The target was a RidA family protein from Alphaproteobacteria: MPDDERVKALFTEWGFSDAVVTGDTVYLSGVVAALRPGETDLKLAYTRAMDRLGIILGRAGVTWDDVVEMTTYHTDIPGQMPTFKEVKHLYVKAPFPAWTAIGITRLVPDNGITEIKLVAKLPKKKDGSGTP

The starting design was a 74-residue minibinder: MVTLEAEVRQDEDGYYVLIDFPDGRRLVIPFPDNLDRLTRDPELLRRLRAGGERHRVTIELDEEEFEFEVVEIR

Co-folded model of the target and the binder:
């Protein structure tokens, strides 16, 4: 299925947005890291998913630095976590978000290895008020 | 059908639409490169293609079919 038609179908058929901004909080839908046919290098799947998350964060008015919570759902924690942590370090910097990692049986797409759910906060305005 | 304020935006990764709801929520919705699906009005389509990176628009959203159409550029 072409990517542009697949994007429209996800909103119209599955009923979800890439992100919802409400108040000062941004809730992102989970993004699934998935292996392409014949692909065995987990770094490739993770890099694509993290790049996609970066795009969605930017579209919502935030960056990786604004992420306050990450939840990850892995189909094979022992086999996948070392590579996931390596790739994650390229995007997620100190001060680090809260992070929960959970093992699961499977994801919606059969080729999915990890789903990544983010919550971010919009940065405060720079008007000089500085109130806590 | 409901009428909502929105923005049609473009970045290096494509088009996306920001939809504002009266309760203060803003939805971030990715959109394919084919702007023809945003409106059937040829003049609105031309203005969306010719303009800058951001257009403030009015949309009509079909809540049952999860579809929307741009009906006005503000």
């Amino acid at each position: 299925m072409p990517d542009d038609e697949r994007v429209k179908a996800l909103f119209t058929e599955w009923g979800f947005s890439d992100a919802v901004v409400t108040g000062d909080t941004v809730y992102l839908s989970g993004v699934v890291a998935a292996l392409r046919p014949g692909e065995t290098d987990l770094k490739l799947a993770y890099t694509r998913a993290m790049d996609r998350l970066g795009i969605i964060l930017g579209r919502a008015g935030v960056t990786w630095d604004d992420v306050v919570e990450m939840t990850t759902y892995h189909t094979d924690i022992p086999g996948q976590m070392p590579t996931f942590k390596e790739v994650k370090h390229l995007y997620v910097k100190a001060p680090f978000p809260a992070w929960t990692a959970i093992g699961i049986t499977r994801l919606v797409p059969d080729n999915g290895i990890t789903e990544i759910k983010l919550v971010a906060k919009l940065p405060k305005k720079k008007d000089g008020s500085g109130t806590p | 059908m409901v009428t909502l304020e929105a923005e049609v935006r473009q970045d290096e990764d494509g088009y996306y639409v920001l939809i504002d709801f009266p309760d203060g929520r803003r939805l971030v919705i990715p959109f394919p490169d084919n702007l023809d699906r945003l409106t059937r009005d040829p003049e609105l389509l031309r203005r969306l293609r010719a303009g800058g990176e951001r257009h403030r628009v009015t949309i009509e959203l079909d809540e049952e079919e999860f579809e929307f159409e741009v009906v006005e550029i503000r």

The site combined a strand of the target, Asp18 to Thr22, with helical surfaces on either side. One side offered Val7, Lys8, Phe11 and Thr12, and the other Arg52, Ile55, Arg59 and Ala60. The binder's third strand paired with the target's strand through backbone hydrogen bonds.

All structures and binding outcomes here were computed, not measured. Each variant was built on the baseline, meaning the best design so far, and compared with it. Substituted residues always belong to the binder.

## Variant 1: positions 16, 28, 31 and 67

This variant had glutamine in place of Tyr16, lysine in place of Val28, glutamine in place of Phe31 and serine in place of Glu67. Tyr16 had rested on the target's Arg59, while Phe31 and Glu67 grazed its Lys8 and Thr12, respectively. Val28 had made backbone hydrogen bonds with the target's Asp18 and Ala19, and nestled against Ala19 and Ala60.

The modelled interaction became much weaker, leaving no reliable binding pose. A charge pushed between alanines was a plausible cause, though any of the substitutions could have contributed.

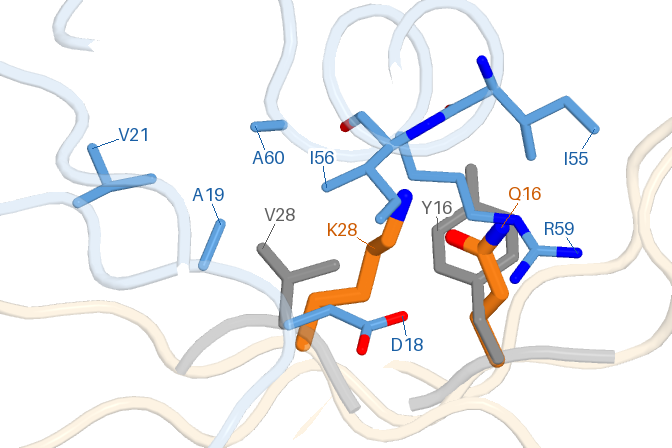
Lysine in place of Val28 and glutamine in place of Tyr16, overlaid on the earlier pose near the target's Ala19, Arg59 and Ala60, with old side chains gray, new ones orange and target residues blue. Throughout, dashed lines are the polar contacts of just the one model drawn; the text goes by what most predictions agree on, which may be fewer bonds.

## Variant 2: position 28

The only substitution was asparagine in place of Val28, the residue against the target's Ala19 and Ala60.

Again the modelled interaction weakened sharply, and the binder's placement became uncertain. Asparagine is close to valine in size, but polar and less suited to a strand, so fitting the space was probably not enough.

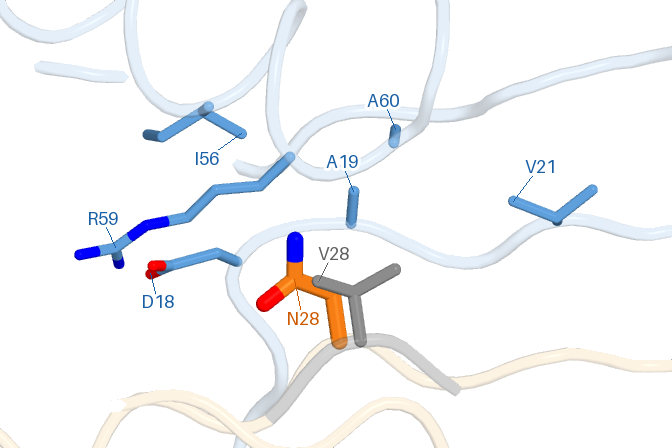
Asparagine in place of Val28, with the target's Asp18, Ala19 and Ala60.

## Variant 3: position 28

Next came arginine in place of Val28, facing the same target alanines.

The result was a far weaker modelled interaction with no dependable pose. Arginine can make the same backbone bonds as valine, so the likely trouble was its long, charged side chain in a small nonpolar space near the target's Arg59.

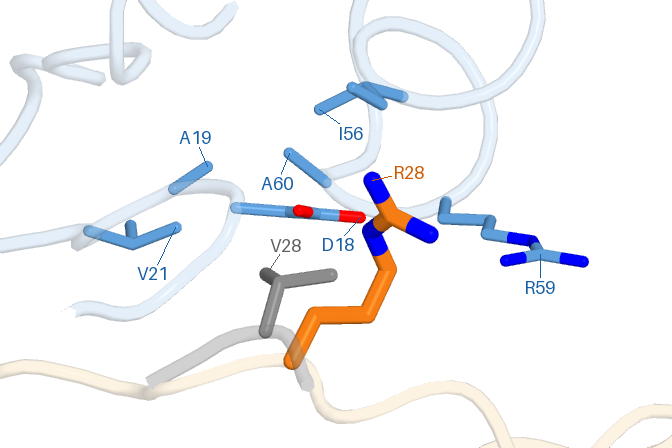
Arginine in place of Val28, overlaid on the earlier pose beside the target's Ala19, Arg59 and Ala60.

## Variant 4: positions 21, 25, 60 and 65

Here the binder took isoleucine in place of Phe21, asparagine in place of Arg25, and arginine in place of both Glu60 and Glu65. Arg25 had lain against the target's Val20 and Glu65 had brushed its Thr12. The others had no consistent contact.

The modelled interaction got weaker, and the pose shifted. Ile21 reached the target's Val7 and Phe11, Asn25 hydrogen-bonded to its Thr22, and neither arginine found a partner. The shifted pose may have fitted less well overall, but the new contacts did not explain the loss.

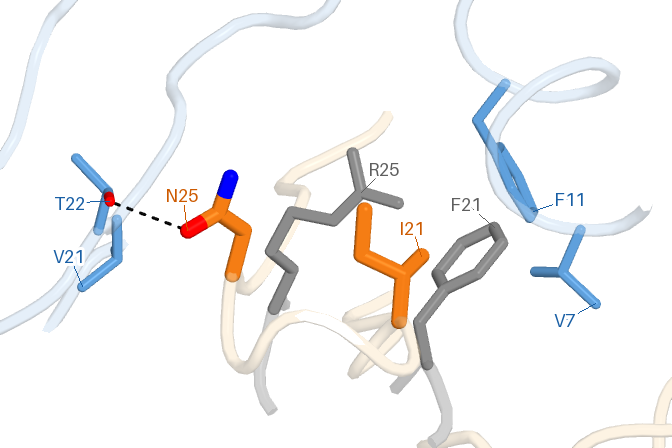
Asparagine in place of Arg25 and isoleucine in place of Phe21, with the old binder overlaid on the new pose near the target's Val7, Phe11 and Thr22.

## Variant 5: position 32

This variant carried glutamate in place of Pro32, which had no lasting contact with the target.

The modelled interaction grew stronger, making this the new baseline. Glu32 formed salt bridges with the target's Arg52 and Arg59, apparently outweighing the like charge of the target's nearby Asp18. The binder's Asp13 also paired with Arg52, and its Glu12 settled on the target's Ile55.

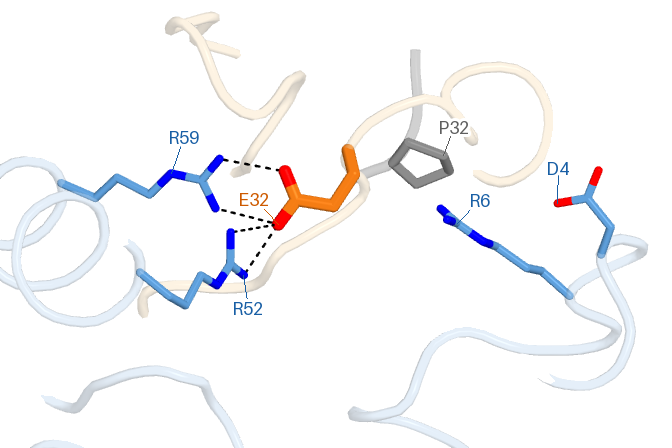
Glutamate in place of Pro32, with the target's Arg52 and Arg59.

## Variant 6: positions 12, 28, 32 and 37

The substitutions were isoleucine in place of Glu12, serine in place of Val28, methionine in place of Glu32 and phenylalanine in place of Arg37. In order, the old residues had touched the target's Ile55, its alanine patch and Arg59, its arginine pair, and its Lys8.

A large drop in the modelled interaction followed, with no trustworthy pose. Methionine could not form salt bridges, and serine put another polar group at position 28. Either could have been costly.

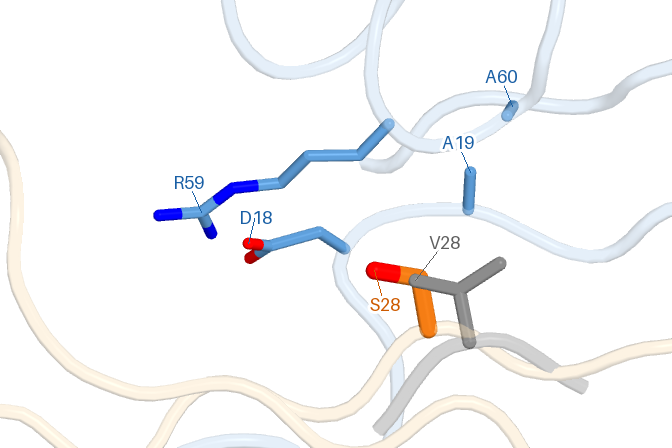
Serine in place of Val28, with the target's Ala19, Arg59 and Ala60.

## Variant 7: positions 13, 34 and 66

This one combined glutamate in place of Asp13, glutamine in place of Asn34 and tyrosine in place of Phe66. Asp13 had paired with the target's Arg52 and touched its Ile55. Phe66 had leaned on the target's Phe11, while Asn34 had no regular partner.

The modelled interaction strengthened, and all three were carried forward. Glu13 kept Ile55 but gave up the salt bridge. The longer Gln34 hydrogen-bonded to the backbone of the target's Asp3 and touched its Asp4, and Tyr66 made a backbone hydrogen bond with the target's Thr12. These polar contacts may have helped, although none was tested alone.

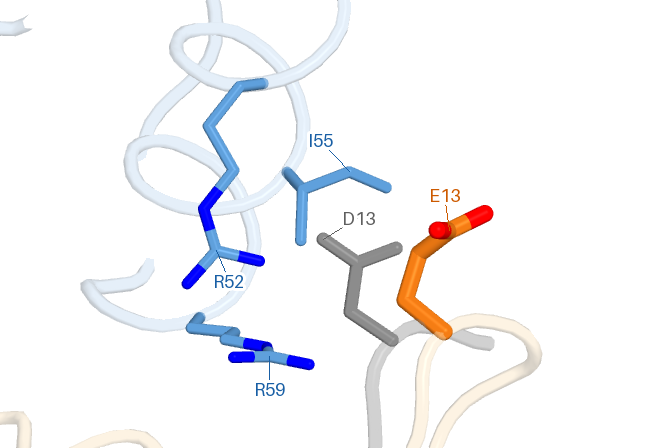
Glutamate in place of Asp13, with the target's Arg52, Ile55 and Arg59.

## Variant 8: positions 11, 37, 65 and 67

The binder received lysine in place of Asp11, glycine in place of Arg37, leucine in place of Glu65 and proline in place of Glu67. Asp11 had formed a salt bridge with the target's Arg59, and Arg37 had skimmed its Asp4, Glu5 and Lys8. Glu65 had grazed the target's Thr12, and Glu67 had rested on it.

No convincing pose emerged, and the modelled interaction was much weaker. Reversing the charge opposite Arg59 and putting proline into a strand were both likely liabilities.

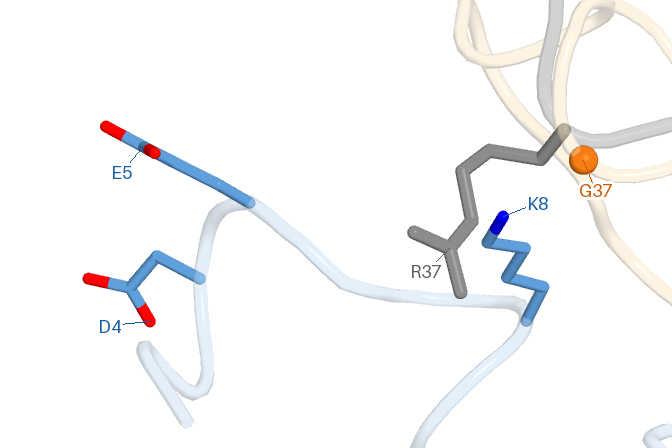
Glycine in place of Arg37, with the target's Asp4, Glu5 and Lys8.

## Variant 9: positions 13, 28, 34 and 37

This variant used aspartate in place of Glu13, isoleucine in place of Val28, serine in place of Gln34 and glutamate in place of Arg37. Glu13 had touched the target's Ile55, and Val28 its alanines and Arg59. Gln34 and Arg37 had met the target's N-terminal stretch, the latter only lightly.

The modelled interaction weakened. Asp13 stayed on Ile55, and Ile28 kept the strand pairing and alanine contacts but lost Arg59. Glu37 gained a salt bridge with the target's Arg6, while Ser34 lost touch, perhaps because it was too short. The pose survived with isoleucine, consistent with position 28 suiting a branched nonpolar residue.

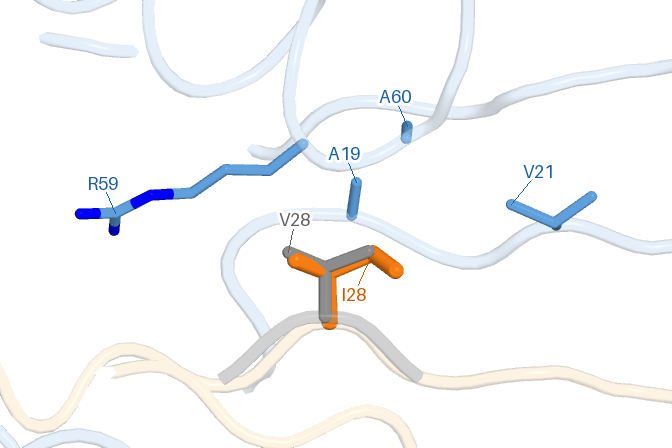
Isoleucine in place of Val28, with the target's Ala19, Arg59 and Ala60.

## Variant 10: positions 16, 29, 31 and 66

The changes were aspartate in place of Tyr16, leucine in place of Ile29, tyrosine in place of Phe31 and leucine in place of Tyr66. These had contacted the target's Arg59, Phe11, Val7 and Thr12, respectively.

This left the modelled interaction far weaker and the pose unresolved. Losing the ring against Arg59 or reshaping the contact with Phe11 might have been responsible, but the effects could not be separated.

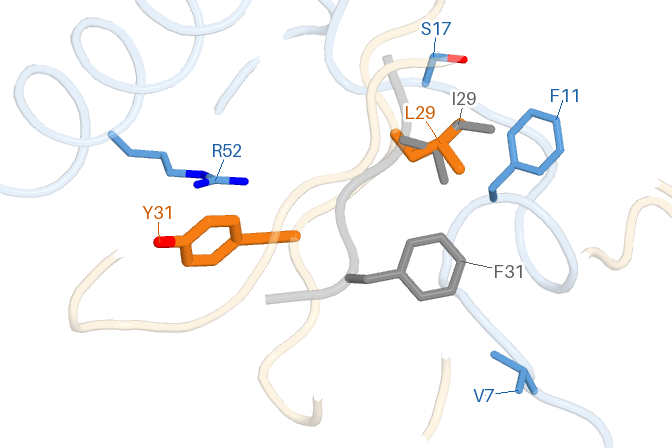
Leucine in place of Ile29 and tyrosine in place of Phe31, with the target's Val7, Phe11 and Ser17.

## Variant 11: position 16

The single substitution was leucine in place of Tyr16, which had lain against the target's Arg59.

The modelled interaction came out weaker. Leu16 still touched Arg59, but the binder's Val28 no longer did. An aromatic ring can attract arginine's flat, charged end and may have held it in position, which would also fit the poor showing of the variants with glutamine or aspartate here.

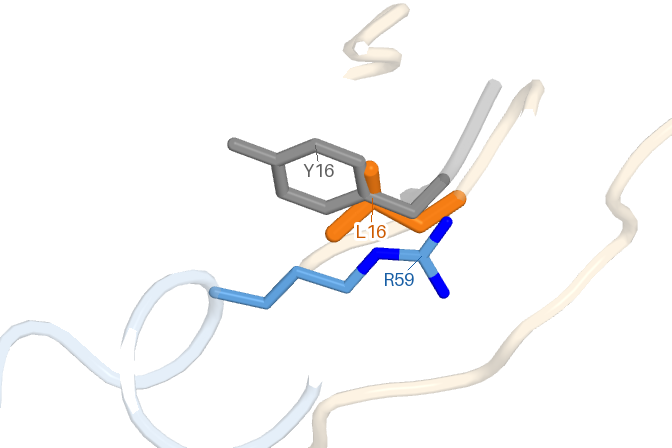
Leucine in place of Tyr16, with the target's Arg59.

## Variant 12: position 61

This variant had phenylalanine in place of Leu61, a residue with no steady hold on the target.

The modelled interaction was essentially unchanged, and the baseline stayed. Phe61 did not engage the target either, which probably explained the lack of effect.

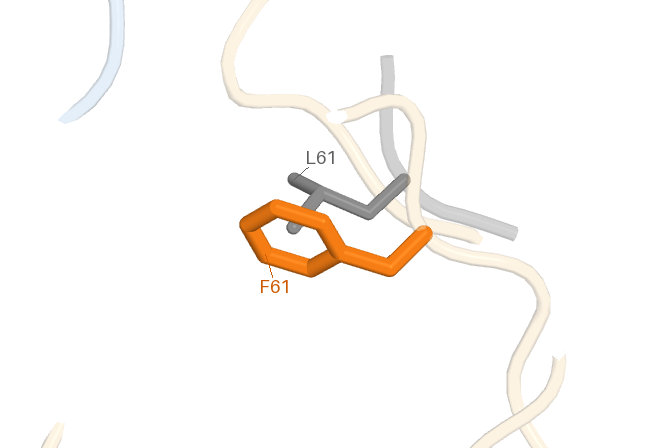
Phenylalanine in place of Leu61, with no target residue close enough to draw.

## Variant 13: position 67

Here there was arginine in place of Glu67, which had rested on the target's Thr12.

Little changed in the modelled interaction, so the substitution was not kept. Arg67 only brushed Thr12, and the binder's Tyr66 lost its hydrogen bond there. Those contacts seemed to contribute little.

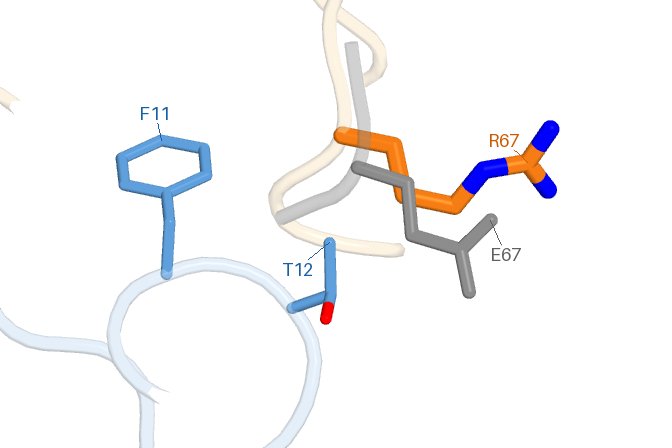
Arginine in place of Glu67, with the target's Phe11 and Thr12.

## Variant 14: positions 26, 31, 37 and 65

This set comprised lysine in place of Arg26, glutamate in place of Phe31, histidine in place of Arg37 and aspartate in place of Glu65. Arg26 had paired through its backbone with the target's Val21, and Phe31 had touched the target's Val7. Arg37 had skimmed the target's Asp4, Glu5 and Lys8, and Glu65 its Thr12.

A stronger modelled interaction made this the baseline. Lys26 kept the pairing and Asp65 stayed peripheral. Glu31 lay against the target's Lys8, while His37 touched its Arg6 and made a backbone hydrogen bond with Lys8. The binder's Glu32 and Gln34 now reached Val7, and Ile29 met the target's Ser17, although Tyr66 lost its hydrogen bond. Together, the substitutions probably suited the positive charge around Arg6 and Lys8 better.

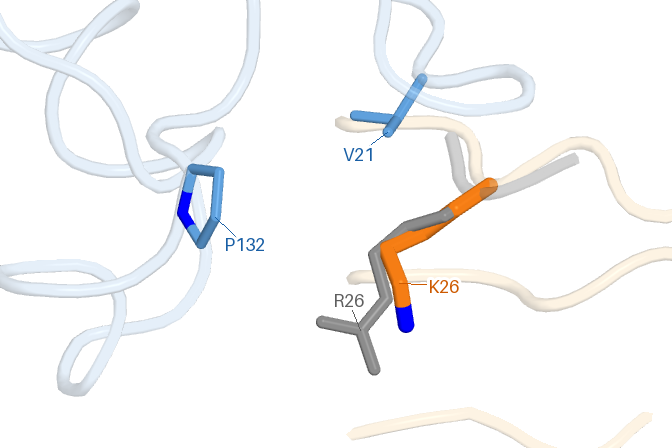
Lysine in place of Arg26, with the target's Val21 and Pro132.

## Variant 15: positions 12, 32 and 68

The binder took aspartate in place of Glu12, arginine in place of Glu32 and tyrosine in place of Phe68. Glu12 had touched the target's Ile55, and Glu32 its Val7, Arg52 and Arg59. Phe68 had rested on the target's Lys8 and Phe11, with a backbone hydrogen bond to Lys8.

The modelled interaction fell steeply. Arg32 merely grazed Val7 and Lys8, Asp12 lost contact, and Tyr68 kept only Phe11. The binder's Gln34 and His37 also lost contacts. Given the earlier gain from Glu32 alone, reversing its charge was the leading suspect.

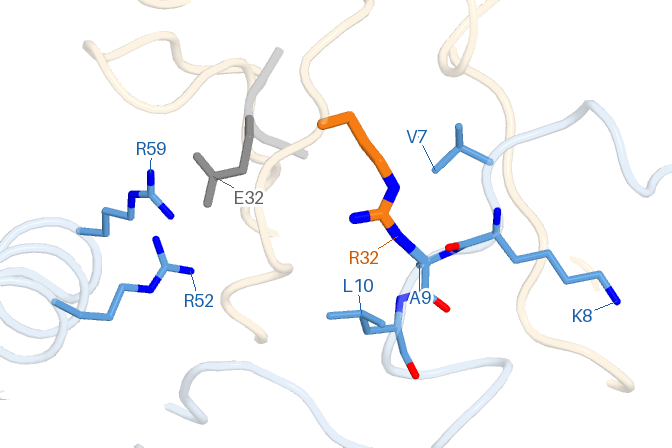
Arginine in place of Glu32, with the target's Val7, Lys8, Arg52 and Arg59.

## Variant 16: positions 29, 31, 34 and 37

This variant brought valine in place of Ile29, phenylalanine in place of Glu31, valine in place of Gln34 and glutamate in place of His37. Ile29 had touched the target's Phe11 and Ser17. The others had lined its Arg6 to Lys8, with hydrogen bonds from Gln34 and His37.

The modelled interaction got weaker. Val29 kept only Phe11, and Val34 moved to the target's Asp4 without a hydrogen bond. Phe31 and Glu37 contacted Lys8, but Glu37 did not reach Arg6. Elsewhere on the binder, Leu61 lost a contact with Phe11, and Glu67 switched its salt bridge from Arg6 to Lys8. A looser hold on Arg6 and Val7 was one possible explanation.

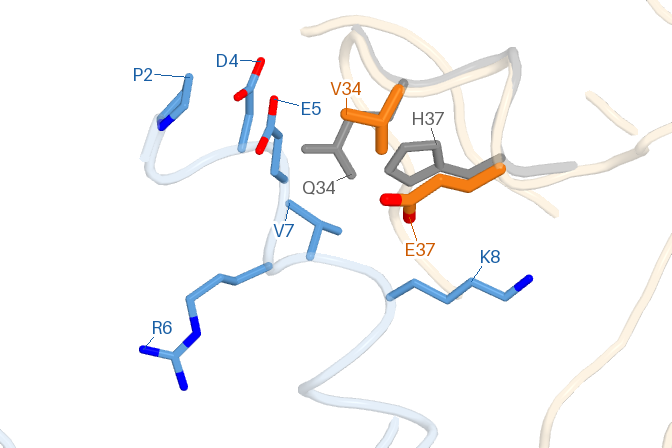
Valine in place of Gln34 and glutamate in place of His37, with the target's Asp4, Arg6, Val7 and Lys8.

## The resulting design

The best design was variant 14, which also carried the substitutions from variants 5 and 7: MVTLEAEVRQDEEGYYVLIDFPDGRKLVIPEEDQLDHLTRDPELLRRLRAGGERHRVTIELDEEDYEFEVVEIR

Its modelled interaction was far stronger than the starting design's, and its interface was predicted with confidence.

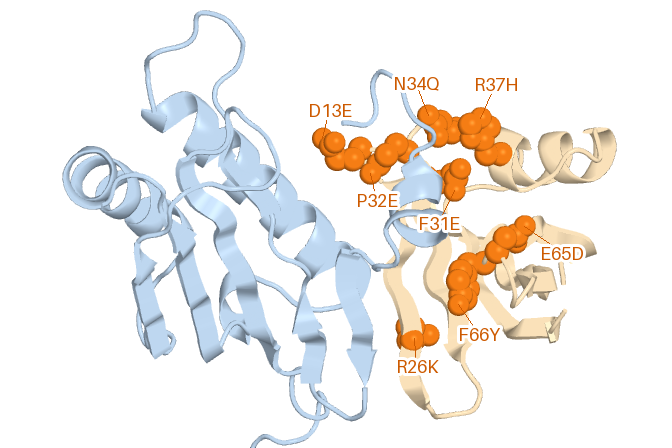
The final complex, with the target pale blue, the binder pale orange and side chains that differ from the start as orange spheres.

## What this target wants

The predictions favored a binder strand paired with the target's Asp18 to Val21, with a compact, branched nonpolar residue at binder position 28 against the target's Ala19 and Ala60. Valine served best, and every variant with a polar or charged residue there lost its pose.

Around the target's Arg52 and Arg59, they favored acidic side chains and an aromatic ring. Single substitutions supported the binder's Glu32 and Tyr16, and its Asp11 supplied a further salt bridge. Variants with positive charge at position 11 or 32 fared much worse, though both carried other substitutions.

On the other side, the favored design covered the target's Phe11 with nonpolar Leu27, Ile29, Leu61 and Phe68. It met the target's Arg6 to Lys8 with polar Glu31, Gln34 and His37, which were supported only in combination. Across the variants, the predictions argued most clearly against polarity on the alanine patch and against giving up the acid or the ring beside the arginines.